# Design review: a nanobody against the glycine cleavage system H protein

The starting design is a 125-residue nanobody (VHH) that sits mainly against strands and loops of a bacterial glycine cleavage system H protein.

Target sequence: MKYTEEHEWLLPDGDDLITVGITSHAAEQLGDVVFVELPEVGTEVSKDDEIVVIESVKAASDILAPLDGEIVEVNEALVDNPGKINDDPQGDAWFFKIKPADLSPMDDYMDDAGYKAFIS

Starting design: QVQLQESGGGLVQPGGSLRLSCAASGFTSSRVLLSWVRQAPGEGREWVSYIYLYTGYIYYADSVKGRFTIARDNVKNTLYLLMDSLKSDDTAVYYCARTRFYGPPSRSREPEVVWGQGTQVTVSS

In silico complex, binder last:
Amino acid sequence: MKYTEEHEWLLPDGDDLITVGITSHAAEQLGDVVFVELPEVGTEVSKDDEIVVIESVKAASDILAPLDGEIVEVNEALVDNPGKINDDPQGDAWFFKIKPADLSPMDDYMDDAGYKAFIS
Amino acid sequence: QVQLQESGGGLVQPGGSLRLSCAASGFTSSRVLLSWVRQAPGEGREWVSYIYLYTGYIYYADSVKGRFTIARDNVKNTLYLLMDSLKSDDTAVYYCARTRFYGPPSRSREPEVVWGQGTQVTVSS
């Protein structure tokens, strides 16, 4: 599993797919999530495109595309139950799956130890 | 200019009921979260209930589920908190809050929050 400085977790999910969500740290900083806007399946994205909107009781934030690729799946359950993001951020509350054009940018992201040091 | 005015607080016996009202002027935005937040002496703020007007999403804190109901009247621009089965632990100042999220993404992501003055609820025998 890899992590970004924007508090995203990135999980390789077979067949060159990457599952993306936010860390427990980010979910705690946001507070209760009340709304999420997910991208459309089939959307082509470039790294750092703003592709998910999160609104909470105390903040608004975006998820940025971690690499170039195509959005192939989104977690529609979050639309009806945005509070799931606070309950299980690194499990069932994943946001989207991306099929990257190139996996090499993953090598530049943090591992578990690197991320724990980054947030400490 | 959005202004919030709470009313309906007071002294009530345990098991009693109150209805809090929050009158708002000038609010019409769909990307608005309306909240009831309480603060007991020496404690932090607790988000008791809220409704997100954009989606209709409603939340209740576990401490009030089944006893409190949030409601609104769009014609009167009024938010309500119906409080039943009140307990001494519900004693607090209750604030109405309005959070407006900006429209399409912007570089600034801080929502605008407006707070009312608060209304005291005291549950005592």

All structures and outcomes here are computational predictions, with no experimental check. Numbering is sequential along each chain and follows no antibody scheme.

In CDR1, binder R31 forms salt bridges with target E37 and E55, and binder L33 rests against target V34 and V57. The nanobody's framework W47 also meets that V57. In CDR2, binder Y50, Y52, Y54, T55 and Y57 together cover target V34, F35, V57 and P82, and the first two hydrogen-bond to target D32 and E55, respectively. CDR3 contributes F101 and P111.

Each variant is made from, and compared with, the best design so far, called the reference.

## T to A at position 55, F to L at position 101

Both side chains shrink: binder T55, which lies against target F35, and binder F101, which lies against target E55. The prediction is that the pair greatly weakens binding. No reliable pose emerges. Lost packing is a plausible cause, though neither mutation is isolated.

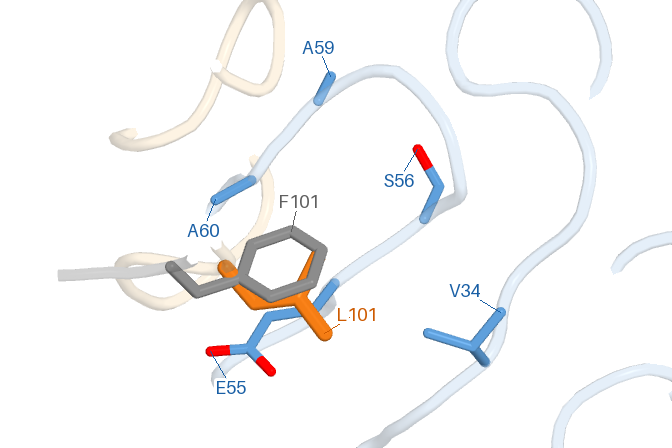
F to L at position 101, overlaid on the reference pose near target E55, S56 and A60, with the old side chain gray, the new one orange and target residues blue. Only one of the repeated predictions is pictured each time, with dashes for its possible hydrogen bonds; the description keeps to bonds found in a majority of the models.

## Y to R at position 57, R to Y at position 109

Binder Y57 leans on target V34 and P82, while binder R109 only grazes target A60 and S61. This variant is predicted to be a worse binder than the reference. Its placement is uncertain, but arginine may suit a nonpolar valine and proline patch less well than an aromatic ring does.

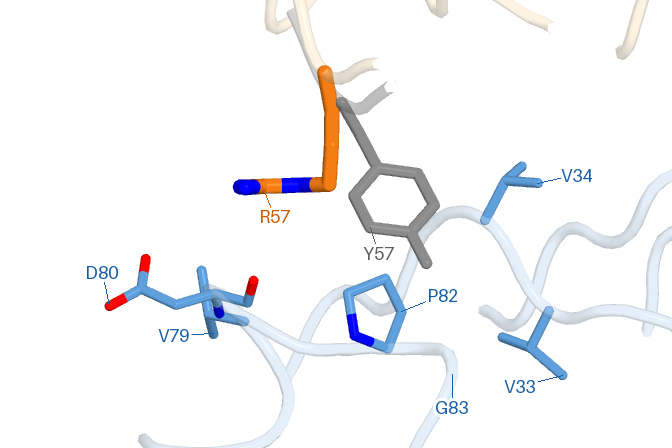
Y to R at position 57, overlaid on the reference pose near target V34, D80 and P82.

## R to L at position 109

Leucine replaces the binder arginine that skims target A60 and S61. In this binder, the mutation is predicted to improve binding, and the variant becomes the reference. The leucine makes no lasting target contact, so contacts do not explain the gain. A smaller, uncharged side chain may be easier to accommodate here.

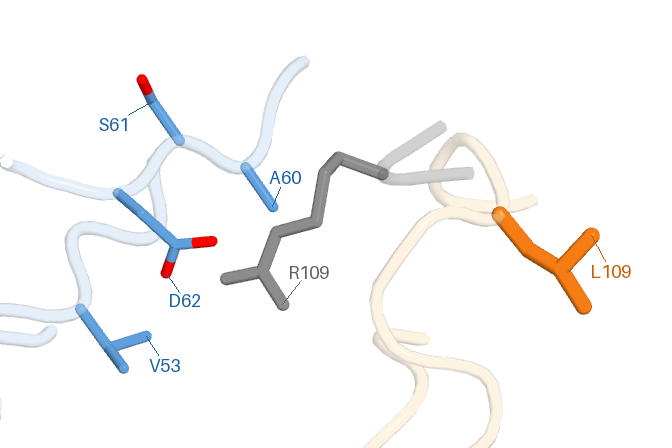
R to L at position 109, with target V53, A60, S61 and D62.

## T to F at position 55, Y to D at position 57

A ring replaces binder T55 beside target F35, and an acid replaces binder Y57 over target V34 and P82. Predicted binding after these mutations is sharply reduced. The complex cannot be placed with confidence. Crowding at the first site or charge against the nonpolar second site could be responsible.

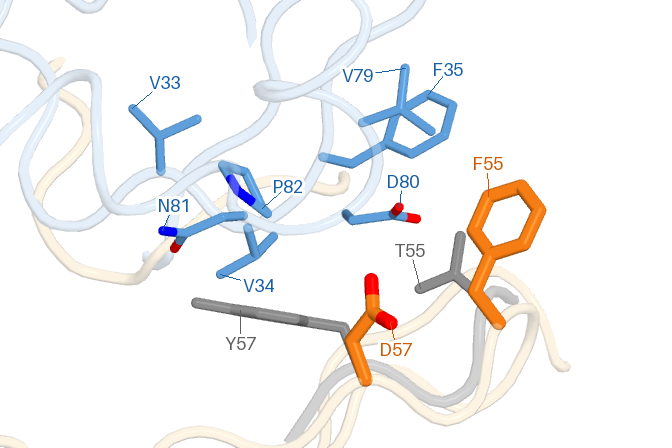
T to F at position 55 and Y to D at position 57, overlaid on the reference pose near target V34, F35 and P82.

## T to S at position 99

This mutation removes one methyl group from binder T99, which makes only glancing contact with target V57. Modelled binding suffers badly, and no dependable pose remains. So light a contact hardly explains the loss, although the methyl may help shape the base of CDR3.

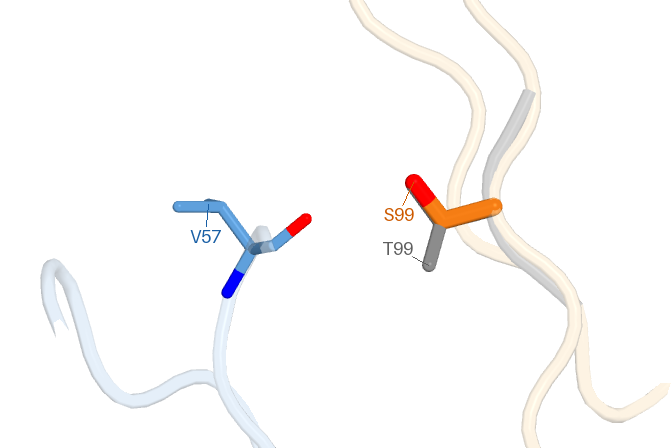
T to S at position 99, overlaid on the reference pose beside target V57.

## L to F at position 33, Y to H at position 59

Binder L33 nestles against target V34 and V57, and binder Y59 just reaches target D32. Against the reference, the variant is predicted to bind far more weakly. Its pose is unresolved. Phenylalanine may fit poorly beside the two valines, but the histidine could also contribute.

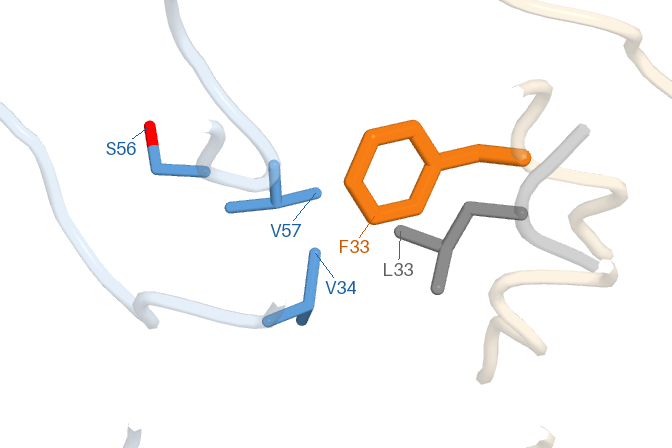
L to F at position 33, with target V34, S56 and V57.

## L to I at position 33, Y to R at position 57

Both original binder residues touch target V34, with the leucine also meeting target V57 and the tyrosine target P82. The expectation is that these mutations weaken binding severely. No trustworthy pose is available. Arginine at binder position 57 now appears in two losing pairs, which casts suspicion on it without isolating it.

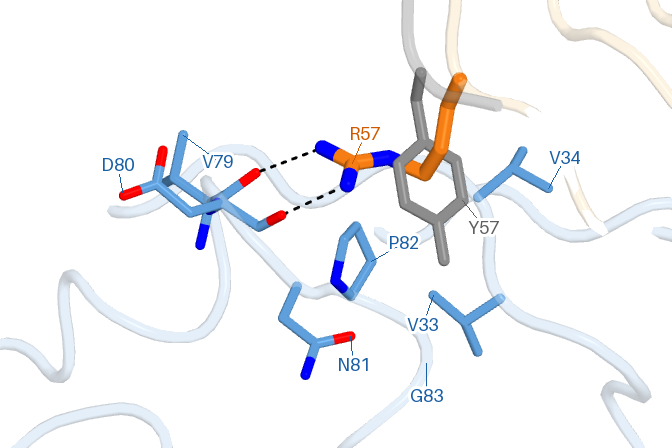
Y to R at position 57, with target V34, D80 and P82.

## Y to K at position 52, Y to K at position 59

Binder Y52 covers target V34 and F35 and hydrogen-bonds to target E55, while binder Y59 brushes target D32. The double lysine variant is modelled as a much worse binder than the reference, with no settled placement. Lysine could pair with the nearby acids, but it probably cannot reproduce the combined ring packing and hydrogen bonding of binder Y52.

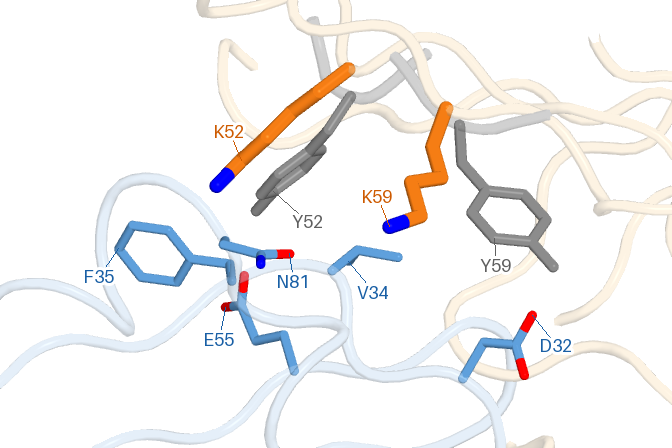
Y to K at positions 52 and 59, overlaid on the reference pose near target D32, V34, F35 and E55.

## P to S at position 104, P to A at position 111

Two CDR3 prolines are replaced. Binder P104 has no consistent target contact, and binder P111 rests on target K58 and A59. Introduced together, the mutations improve predicted binding, and both join L109 in the reference.

Binder A111 retains only the contact with target A59. Elsewhere, binder T99 now presses against target V57, and binder L109 settles onto target V53 and A60. Proline restricts the backbone, so removing one or both may let the loop seat more closely.

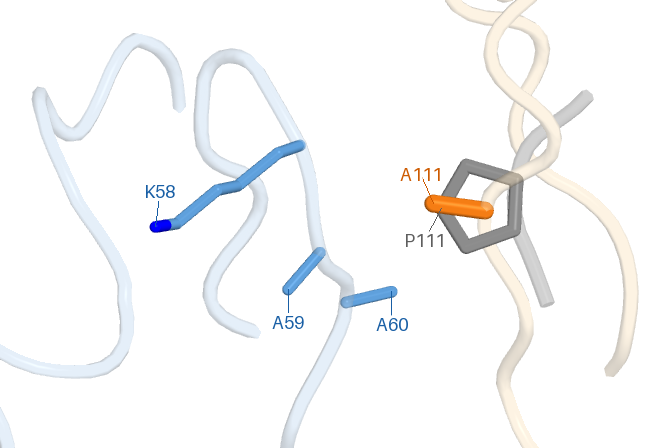
P to A at position 111, with target K58, A59 and A60.

## T to E at position 55

A longer, acidic side chain replaces binder T55 against target F35. After this mutation, computed binding is greatly reduced. The glutamate still touches the same ring, so the likely cost is holding a charge against a nonpolar surface, on a target that is already acidic.

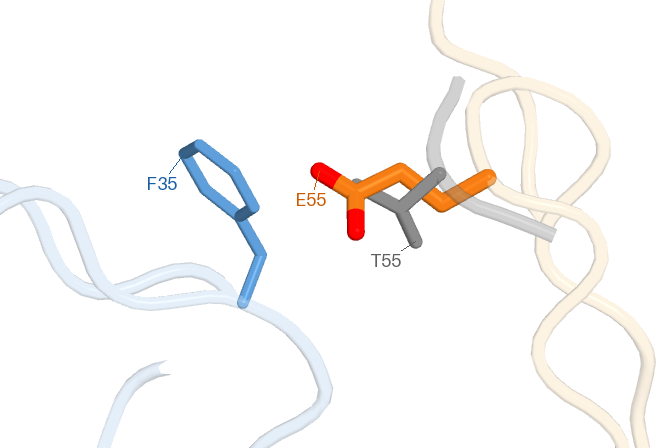
T to E at position 55, beside target F35.

## Y to K at position 54, A to S at position 111

Binder Y54 lies on target F35, and binder A111 on target A59. With both changed, predicted binding suffers heavily. Both contacts survive, and the serine even adds a hydrogen bond to the backbone of target K58. The contacts therefore do not account for the loss, and either mutation could be its source.

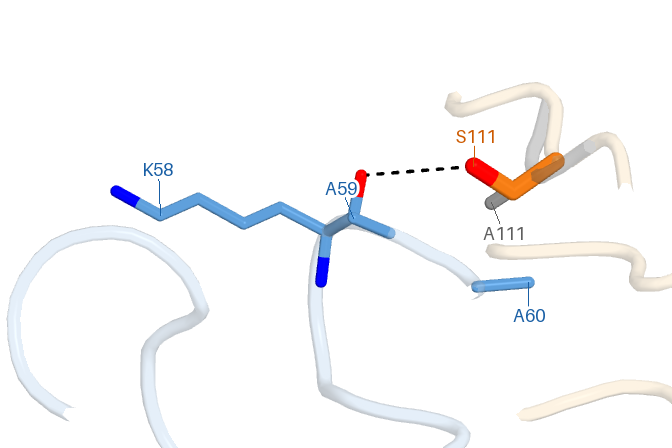
A to S at position 111, with target K58, A59 and A60.

## F to Q at position 101

A polar amide replaces binder F101, which in the current reference lies across target E55 and S56. Compared with the reference, the variant is expected to bind far more weakly. It has no well-defined pose, which suggests that the flat, nonpolar ring helps anchor CDR3 on the target strand.

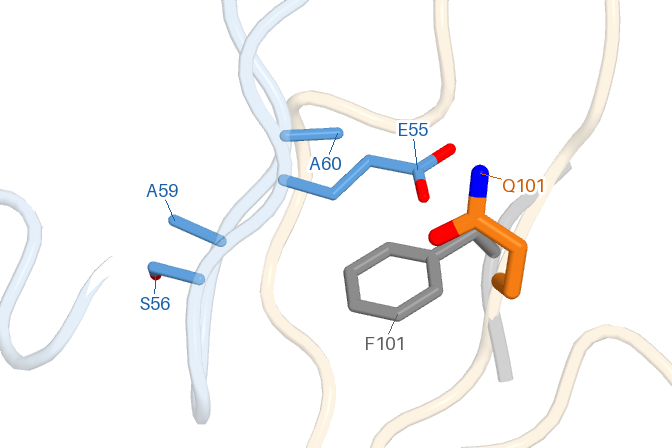
F to Q at position 101, overlaid on the reference pose near target E55, S56, A59 and A60.

## L to I at position 33, Y to N at position 54

Binder L33 contacts target V34 and V57, and binder Y54 contacts target F35. The prediction is that this pair weakens binding. Isoleucine still reaches both valines, but asparagine has no stable contact, and binder F101 loses target S56. Altered branching at binder position 33 may shift the fit, though the two effects are not separated.

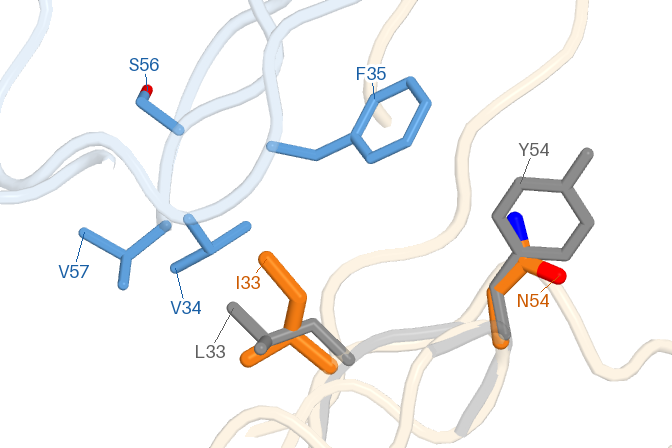
L to I at position 33 and Y to N at position 54, with target V34, F35, S56 and V57.

## Y to E at position 54

Here binder Y54, lying against target F35, changes alone. The variant is predicted to be about as good a binder as the reference, which keeps its tyrosine. Glutamate makes no persistent target contact, so this ring seems dispensable. That points tentatively to the isoleucine as the larger problem in the previous variant.

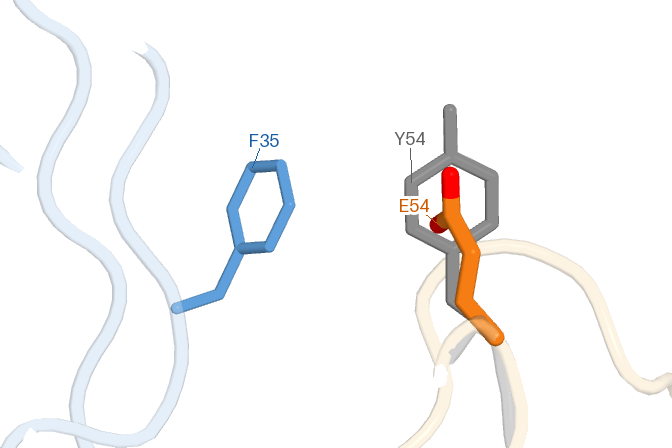
Y to E at position 54, beside target F35.

## F to K at position 101

A flexible, positive side chain replaces the binder ring over target E55 and S56. In this binder, the mutation strongly impairs modelled binding and leaves the pose undetermined. Any attraction to the target glutamate apparently fails to make up for the ring's packing.

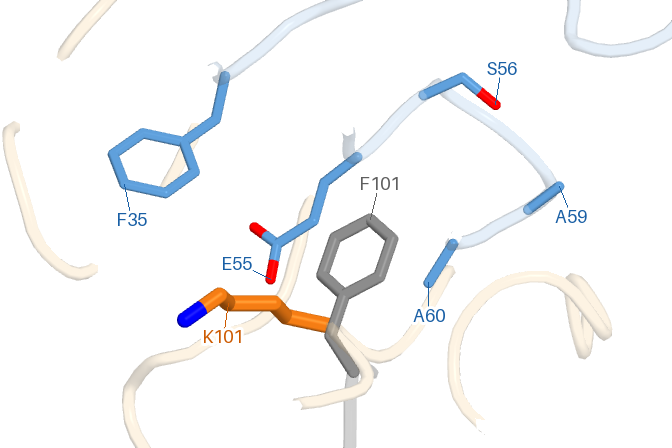
F to K at position 101, overlaid on the reference pose near target F35, E55 and S56.

## Y to E at position 59, F to W at position 101

Binder Y59 lightly touches target D32, while binder F101 covers target E55 and S56. Predicted binding after these mutations falls steeply, and no convincing pose is found. Tryptophan may be too bulky for the site, or the new glutamate may be repelled by target D32.

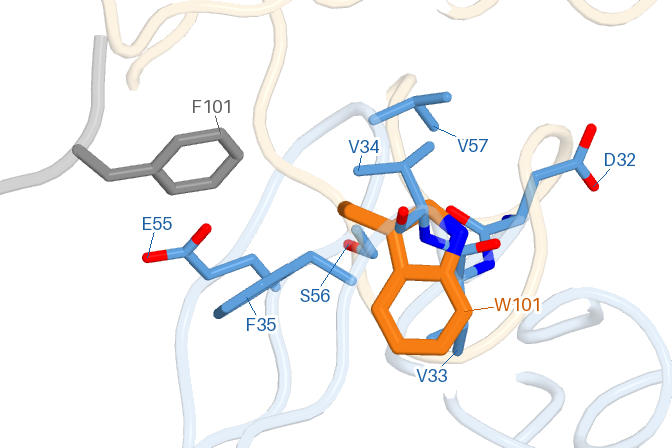
F to W at position 101, overlaid on the reference pose near target V34, F35, E55 and S56.

## G to R at position 103, R to G at position 107

These mutations move an arginine along CDR3 without changing net charge. Neither binder G103 nor R107 holds a regular target contact. With the exchange, computed binding improves, and the variant becomes the reference.

Binder R103 forms salt bridges with target E50 and D62, while binder G107 only grazes that E50. The bridges are a plausible source of the gain, but the glycine may also help the loop turn.

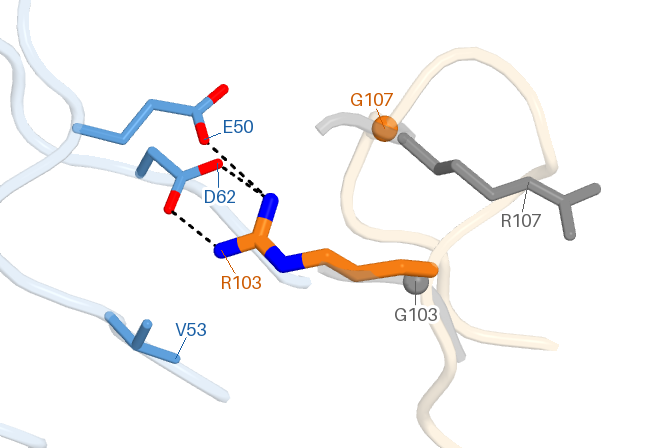
G to R at position 103 and R to G at position 107, with target E50, V53 and D62.

## L to F at position 33, G to N at position 107

Both binder residues grow: L33 against target V34 and V57, and G107 at the edge of target E50. Set against the reference, the variant is predicted to bind much more weakly.

The phenylalanine adds contact with target S56, the asparagine hydrogen-bonds to target E50, and binder F101 reaches target A59. However, binder Y50 loses its hydrogen bond and packing with target D32, and binder F101 leaves target S56. The larger ring may wedge the surfaces out of alignment, costing more than the new contacts return.

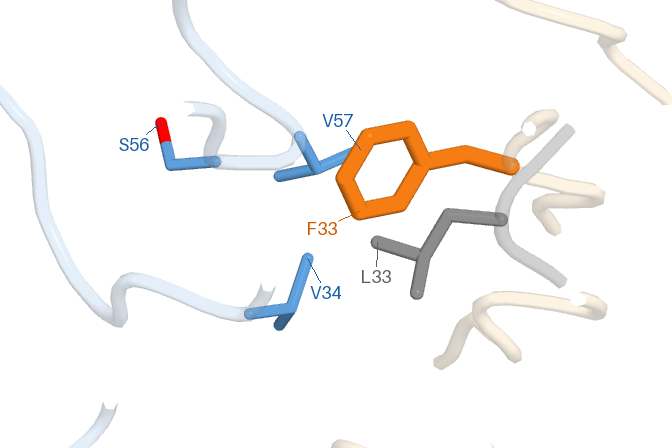
L to F at position 33, with target V34, S56 and V57.

## The final design and what the target wants

The best design is the variant with G to R at position 103 and R to G at position 107. It also carries R to L at position 109, P to S at position 104 and P to A at position 111. It is predicted to bind far better than the start, with a confidently modelled interface.

Final design: QVQLQESGGGLVQPGGSLRLSCAASGFTSSRVLLSWVRQAPGEGREWVSYIYLYTGYIYYADSVKGRFTIARDNVKNTLYLLMDSLKSDDTAVYYCARTRFYRSPSGSLEAEVVWGQGTQVTVSS

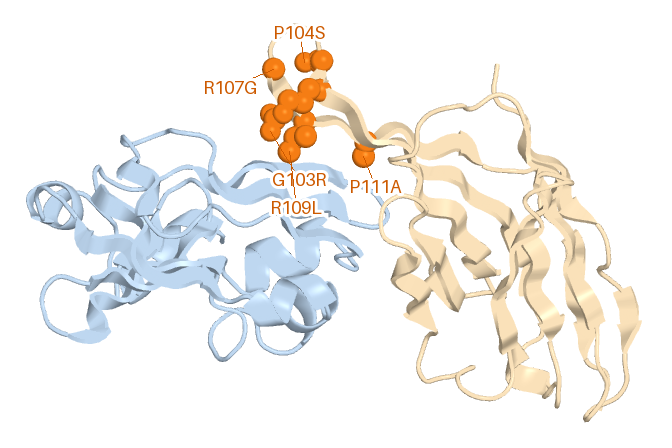
The final complex, with the target pale blue, the binder pale orange and side chains that differ from the start as orange spheres.

The predictions favor a close, largely nonpolar fit over target V34, F35, V57 and P82. On the binder, that means leucine at 33, tyrosines at 52 and 57, and small, uncharged threonines at 55 and 99. The evidence for 33, 52 and 57 comes only from paired mutations. Binder R31, W47 and Y50 also carry the interface, meeting target E55, V57 and D32, respectively, but are never varied. Binder position 54 can give up its ring for glutamate.

In CDR3, the predictions favor phenylalanine at 101 over target E55 and S56, leucine at 109 against target V53 and A60, and arginine at 103 within reach of target E50 and D62. Serine at 104, glycine at 107 and alanine at 111 accompany these, perhaps letting the loop settle.

The clearest things to avoid on the binder are glutamine or lysine at 101, glutamate at 55 and serine at 99. Added bulk or altered branching at 33, and charges at 52, 57 or 59, are also suspect. Although the target is acidic, the predictions favor positive charge where it reaches carboxylates without displacing a residue that packs.